The target is a CoA-binding protein from Candidatus Thermoplasmatota, possibly one domain of it, and the binder is a 65-residue minibinder.

Target sequence: MALITQPQQVRRIAREAEVVAVVGMSLNRERSSYNIADRVRGLYRMYYVNPVYAGEEVRGETILSSLREVPEHIDIVDVFRNPRHVAPIMEEAVAVGGDVVWLQPGSESPEVIDAYRDKIDIIAHACLGVVVAGLS

Starting design: MVKVKFLGKIVEFPKGDIVHLYYRDKKTGEIVTFIMLAKELKEFLKEYEKKYKNYYEPIKIEKAN

Structure prediction before any mutation:
């Protein structure tokens, strides 16, 4: 388990992933989390996790209450939350055996990274949407 | 064009360029690379002072391929 810091490895993970679970996405179309998820949705099999909106729909998919409800292996757990709320998400990702937690800009902190880098692979220094836009 | 100061030098990139910022983790010696759009640089460098200054040391910035 490690912090994944090399751009080539970050790009490989984004290119090879099949299943992405988005945690904490806003349903407000003006928010960056909504727009970033929209940019990548055609590339991955997407699940949406947000306890606040559980049971509602986004893009024809029912929003799940937790990562535990995702019915298949998760390649990327894509996180959009204030850093002070991220530790429970990290614990849940470890418990379900997600491959990588991707902490989107604004969700990452050195403290959370240091606490969890030995427990699960982390990407924390890039936006998935930006990385995907750069794949050739 | 976005102009920012990095390690005492003015650098500039088109707003839509993807850029890499390289830092060294002071505790581990690891190279940590941030990947972002150039238009995000000014806000990132402001947040750097608040969030990362005590953890990372700047090395270089360059356009990604």
């Amino acid at each position: 388990m490690a912090l994944i810091t090399q751009p080539q490895q970050v790009r490989r993970i984004a290119r090879e992933a099949e299943v992405v679970a988005v945690v904490g996405m806003s349903l407000n179309r003006e928010r960056s989390s909504y727009n970033i998820a929209d940019r990548v949705r055609g590339l991955y099999r997407m699940y949406y996790v947000n306890p606040v909106y559980a049971g509602e729909e986004v893009r024809g998919e029912t929003i799940l209450s937790s990562l535990r409800e995702v019915p298949e292996h998760i390649d990327i757990v894509d996180v959009f939350r204030n850093p002070r709320h991220v530790a429970p998400i990290m614990e849940e990702a470890v418990a379900v055996g997600g491959d990588v937690v991707w902490l989107q800009p604004g969700s990452e902190s050195p403290e959370v990274i240091d606490a969890y880098r030995d427990k699960i692979d982390i990407i924390a220094h890039a936006c998935l949407g930006v990385v995907v836009a750069g794949l050739s | 064009m976005v102009k920012v100061k990095f390690l005492g030098k003015i650098v500039e990139f088109p707003k839509g360029d993807i850029v890499h910022l390289y830092y060294r983790d002071k505790k581990t010696g690891e190279i940590v690379t941030f990947i972002m759009l150039a238009k995000e640089l000014k806000e990132f460098l402001k947040e750097y002072e608040k969030k990362y200054k005590n953890y990372y040391e700047p090395i270089k910035i360059e356009k990604a391929n």

The binder's fourth strand runs through the middle of the interface. Its I35 pairs backbone to backbone with target H125 and nestles among target P7, V10, A126 and V131. Binder V32 and F34 lie against H125, H20 and T33 against P7, and I18 and L37 against V130, while E30 forms a salt bridge with target R117. To one side, K51, Y52 and Y55, in and just after the binder's helix, meet target E108, P110 and E111.

Each trial is compared with the template, the best design up to that point. All structures and outcomes here come from a prediction model, and real binding may differ.

## Trial 1: I31->S, I35->L, Y52->H

In the template, I31 makes a backbone hydrogen bond to target T5, I35 fills the hydrophobic patch around P7 and V10, and Y52 touches E108 and P110. The variant scores far below the template and cannot be placed reliably on the target. Leucine branches differently from isoleucine and may fit the patch poorly, but any of the three substitutions could be responsible.

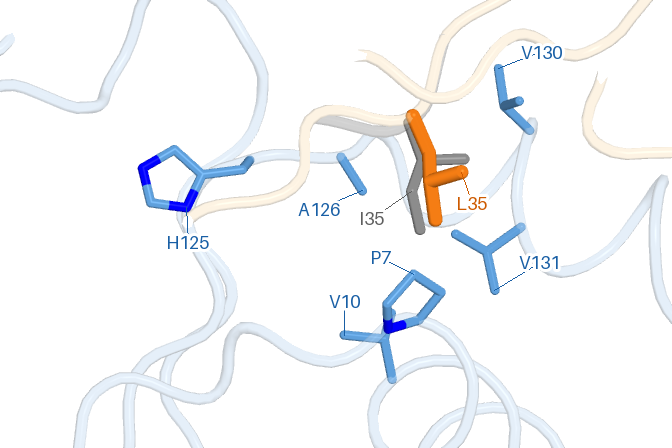
I35->L, overlaid on the template's pose near target P7, V10, H125 and V131, with the old side chain gray, the new one orange and target residues blue. Each close-up shows one of several predicted models, with close polar atoms joined by dashes; some don't hold up in repeat predictions, and the text doesn't count them.

## Trial 2: N65->Y

N65, the binder's last residue, has no lasting contact with the target. With tyrosine here, the design is predicted to bind more weakly. The new ring finds no partner either, so the contacts leave the loss unexplained.

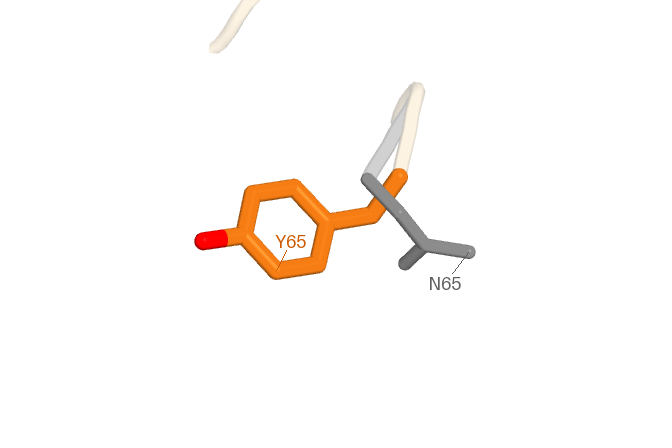
N65->Y, with no target residue near enough to draw.

## Trial 3: F44->K

F44 sits in the binder's helix and does not steadily touch the target. The predicted effect is positive, and the variant becomes the template. K44 only grazes target P105, while the K51 salt bridge to target E108, the packing of Y52 against E108 and the Y56 hydrogen bond to target H125 all disappear. These changes do not account for the gain, though lysine may suit a partly exposed position better than phenylalanine.

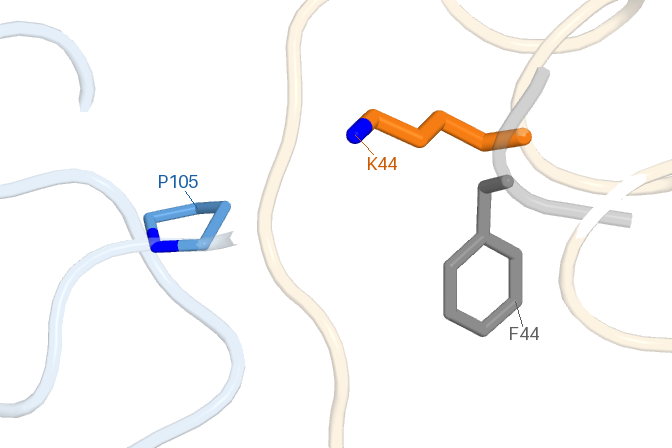
F44->K beside target P105.

## Trial 4: Y52->F

Y52, in the binder's helix, now rests against target P110. Removing its hydroxyl leaves the prediction essentially unchanged, and the template stays. F52 touches target E108, P110 and H125, which suggests that the ring does the work and the hydroxyl is dispensable.

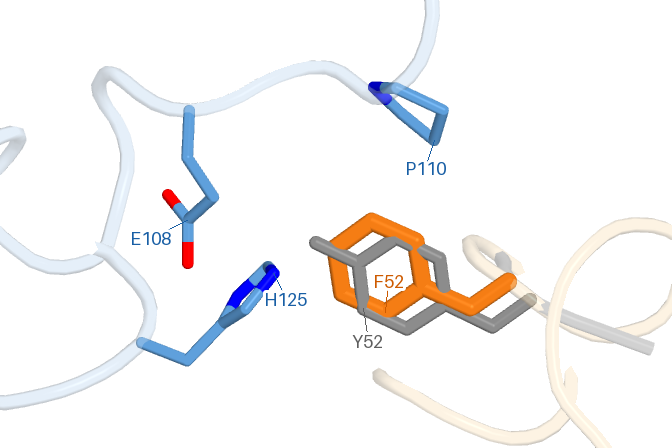
Y52->F among target E108, P110 and H125.

## Trial 5: A64->Q

A64 lies in the binder's tail, with no steady partner on the target. The glutamine variant is predicted to bind more tightly and takes over as the template. Q64 lies against target R11. Its longer polar side chain probably spans a gap that alanine cannot, extending the edge of the interface.

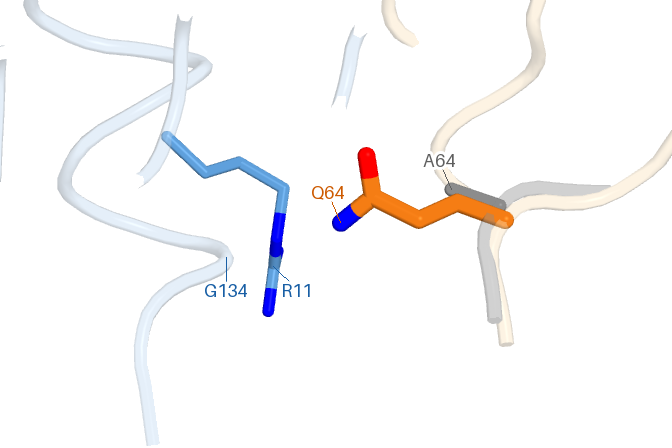
A64->Q near target R11 and G134.

## Trial 6: Y52->N

Asparagine replaces the ring that covers target P110. This design scores far below the template. N52 holds no contact with the target, and nearby binder Y55 loses its hydrogen bond to target E111. A short polar side chain likely leaves the proline's nonpolar surface uncovered.

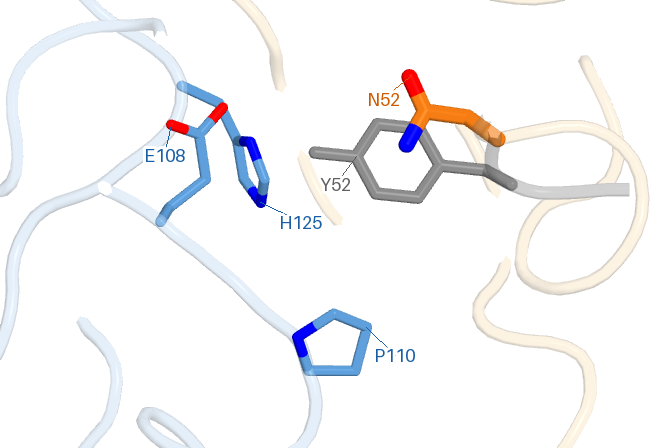
Y52->N with target E108, P110 and H125.

## Trial 7: F34->Y

F34, on the binder's fourth strand, leans on target H125. Adding a hydroxyl has a negative predicted effect. Y34 still meets H125, but binder E47 now sits near the like-charged target E108, and the hydrogen bonds from binder T33 to target T5 and from Y55 to E111 are lost. Binder I31 gains a backbone bond to T5. The hydroxyl may be hard to accommodate, nudging the binder into a poorer position.

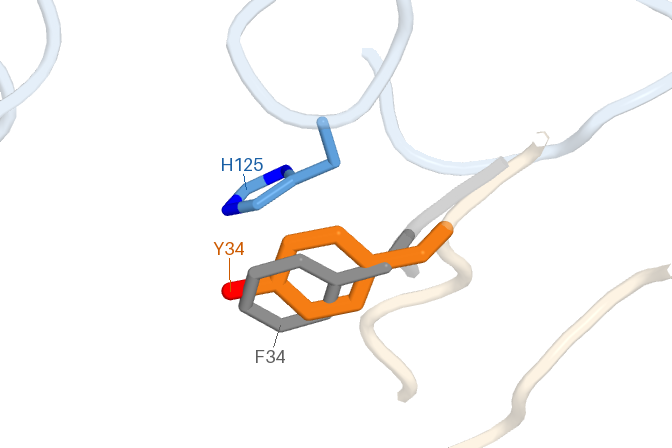
F34->Y against target H125.

## Trial 8: Y52->K

This substitution puts a positive charge in place of the tyrosine lying on target P110. Predicted binding is much weaker. K52 forms a salt bridge with target E108, but the P110 contact goes, as does the bond between Y55 and E111. An exposed charge pair is apparently a poor exchange for ring packing.

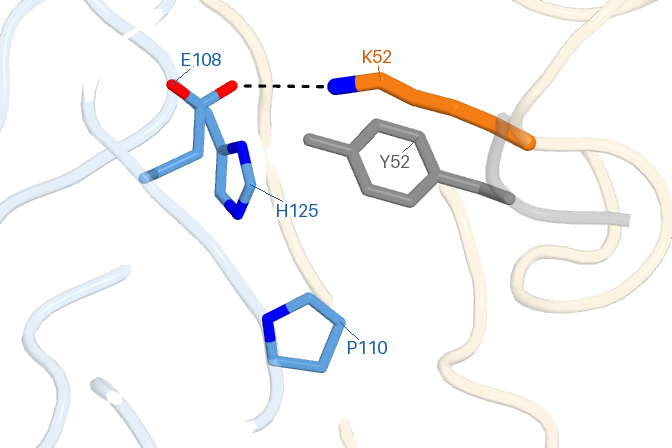
Y52->K near target E108, P110 and H125.

## Trial 9: Y52->V

Valine, small and hydrophobic, takes the place of the same ring against target P110. The predicted effect is strongly negative. V52 makes no steady target contact. Since the bond between Y55 and E111 survives this time, the loss common to asparagine, lysine and valine is the ring's packing, and the position seems to need size and shape as well as hydrophobicity.

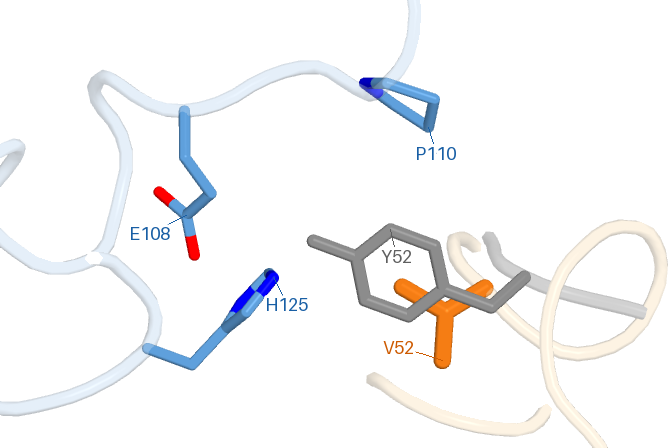
Y52->V with target E108, P110 and H125.

## Trial 10: L37->D

L37, on the binder's fourth strand, contacts target V130. The aspartate variant scores level with the template, which is retained. D37 only brushes V130, while binder Y52 picks up a contact with target H125. Tolerance of so different a side chain suggests that position 37 is peripheral.

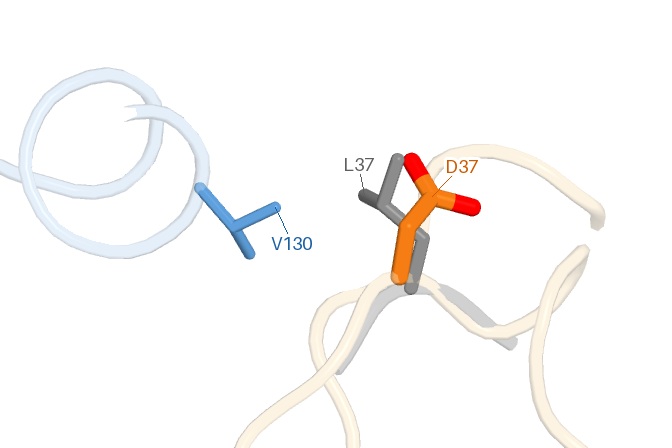
L37->D next to target V130.

## Trial 11: L7->A, K9->E, H20->N

L7, in a loop, and K9, on the second strand, have no regular contact with the target; H20, on the third strand, touches target P7. Together the substitutions score above the template, and all three are carried forward.

A7 and E9 remain off the interface, and N20 keeps the P7 contact. Elsewhere, binder Y52 reaches target H125, Q64 adds a hydrogen bond to target R11, and binder D25 no longer sits close to the like-charged target D114. The binder may be seated better overall, but no single substitution can be credited.

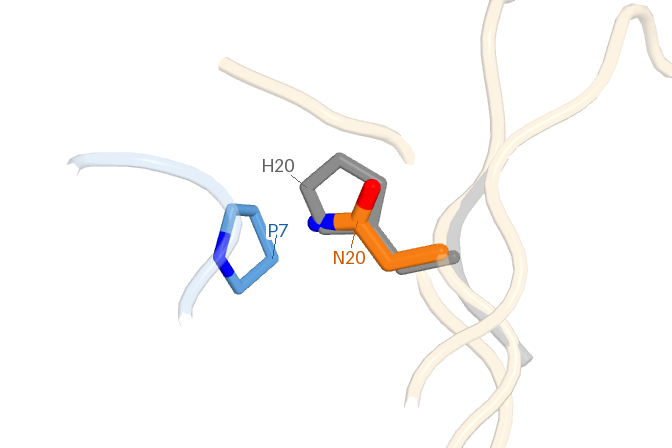
H20->N beside target P7.

## Trial 12: I10->E, L37->Y, Y52->F

I10 has no stable target contact, L37 touches target V130, and Y52 lies against P110 and H125. The predicted effect is neutral, so none of these is kept. E10 stays off the interface, Y37 still meets V130, and F52 adds E108 to its neighbors. Unless opposing effects cancel, this fits a permissive position 37 and a dispensable hydroxyl at 52.

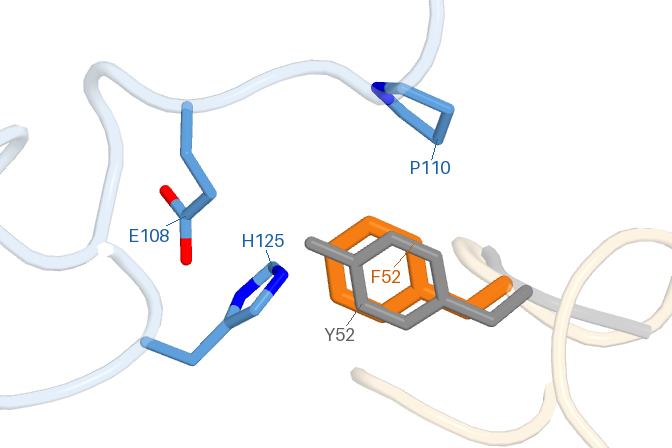
Y52->F among target E108, P110 and H125.

## Trial 13: V4->A

V4 belongs to the binder's first strand and has no steady contact with the target. Shortening it makes no clear difference to predicted binding, and the template stands. A4 also stays out of the interface. Binder T33 gains hydrogen bonds to target T5, with no apparent benefit.

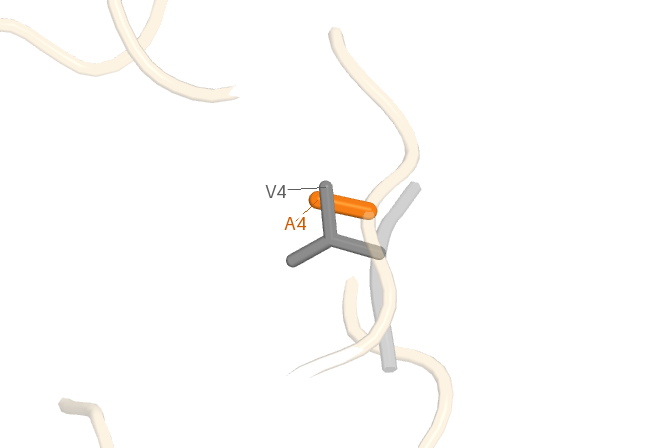
V4->A, with no target residue close enough to show.

## Trial 14: I35->F, Y55->L, N65->Q

I35 occupies the central hydrophobic patch, Y55 touches target P110 and hydrogen-bonds to E111, and N65 just grazes R11. The combination falls far below the template in score, and no dependable bound arrangement emerges. Phenylalanine may be too bulky for the patch, and leucine cannot supply the tyrosine's hydrogen bond. The three effects cannot be separated.

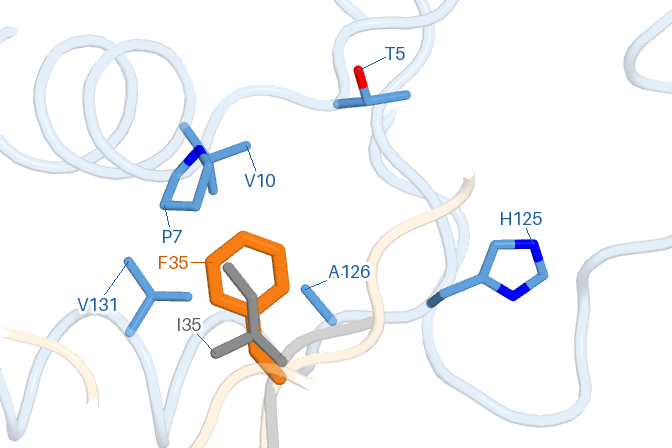
I35->F with target T5, P7, V10, H125, A126 and V131.

## Trial 15: Y22->H, K51->Y, Y52->A

Y22, on the third strand, now rests on target P7; K51 only skims E108; and Y52 covers P110 and H125. The variant is predicted to bind more weakly. H22 and A52 lose touch with the target, but Y51 lies against P110 and hydrogen-bonds to H125, which binder Y56 now also touches.

The drop is milder than when asparagine, lysine or valine alone replaced Y52, so a ring at 51 may partly stand in for the missing one. The lost P7 contact could contribute to the remaining deficit.

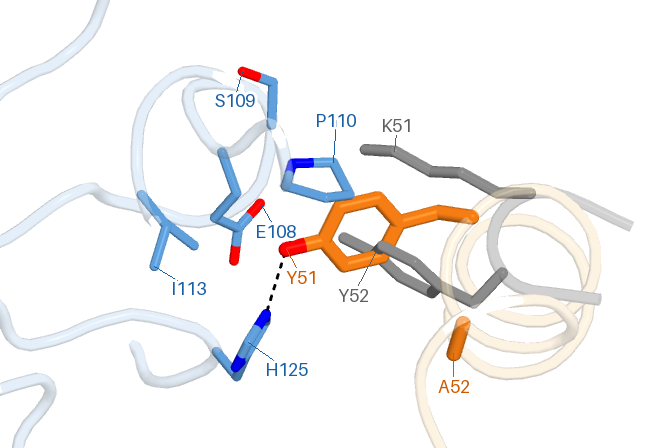
K51->Y and Y52->A near target E108, P110, I113 and H125.

## Trial 16: Y52->F

Phenylalanine is tried alone again, on a template whose Y52 touches both target P110 and H125. The two designs score about equally, and tyrosine stays. F52 keeps both contacts and adds E108, again implying that either ring serves.

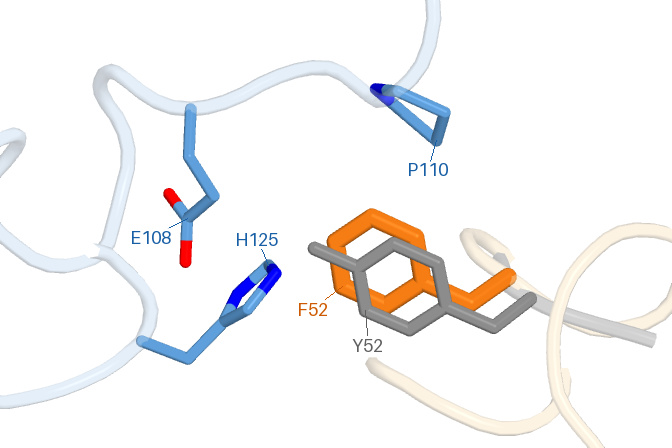
Y52->F against target E108, P110 and H125.

## Trial 17: N20->M, E30->K, L37->R

N20 touches target P7, E30 forms the salt bridge with R117, and L37 meets V130. This variant is predicted to bind much more weakly. M20 and R37 keep their predecessors' contacts, but K30 puts a positive charge beside R117. Binder D25 again approaches target D114, Y52 loses H125, and a new salt bridge from binder K27 to D114 does not make up the difference. Turning attraction into repulsion at position 30 is the likeliest cause, although it is not tested alone.

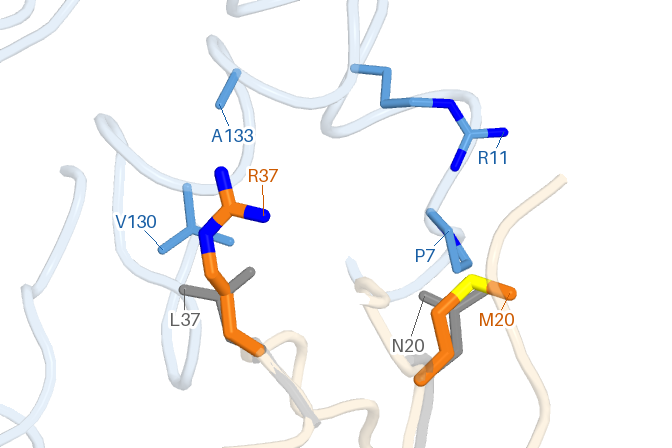
N20->M and L37->R near target P7, R11, V130 and A133.

## The final design

The best design is the template from trial 11, carrying L7->A, K9->E, H20->N, F44->K and A64->Q. It scores far above the starting design, and its interface is predicted with confidence.

Final design: MVKVKFAGEIVEFPKGDIVNLYYRDKKTGEIVTFIMLAKELKEKLKEYEKKYKNYYEPIKIEKQN

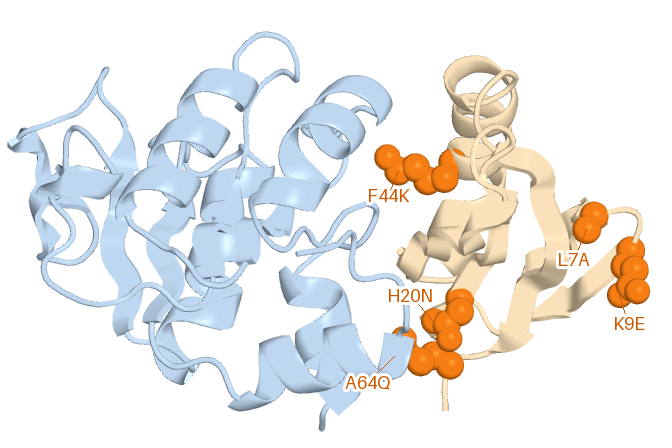
The whole final complex, with the target pale blue, the binder pale orange and the side chains that differ from the start as orange spheres.

## What this target wants

The predictions favor a binder strand that pairs with the backbone at target H125 and T5, with I35 set among P7, V10, A126 and V131. Both variants that replace I35 lose a reliable pose, though each carries other substitutions. Next to it, phenylalanine is preferred over tyrosine at binder position 34, against H125.

The clearest preference is an aromatic ring at binder position 52, over target P110 and H125. Tyrosine and phenylalanine do equally well, while asparagine, lysine and valine are heavily penalized, even when lysine gains a salt bridge. Binder Y55 adds packing against P110 and a hydrogen bond to E111, and N20, Y22 and T33 surround target P7, though their individual contributions are not isolated.

Around the edges, the predictions favor glutamine at binder position 64 to reach target R11, lysine over phenylalanine at 44 and, less certainly, an acidic residue at 30 facing target R117. Position 37, beside V130, accepts quite different side chains. The changes to avoid are removing the ring at 52, placing tyrosine at 34 or 65 and, probably, reshaping I35 or bringing a positive charge up to R117.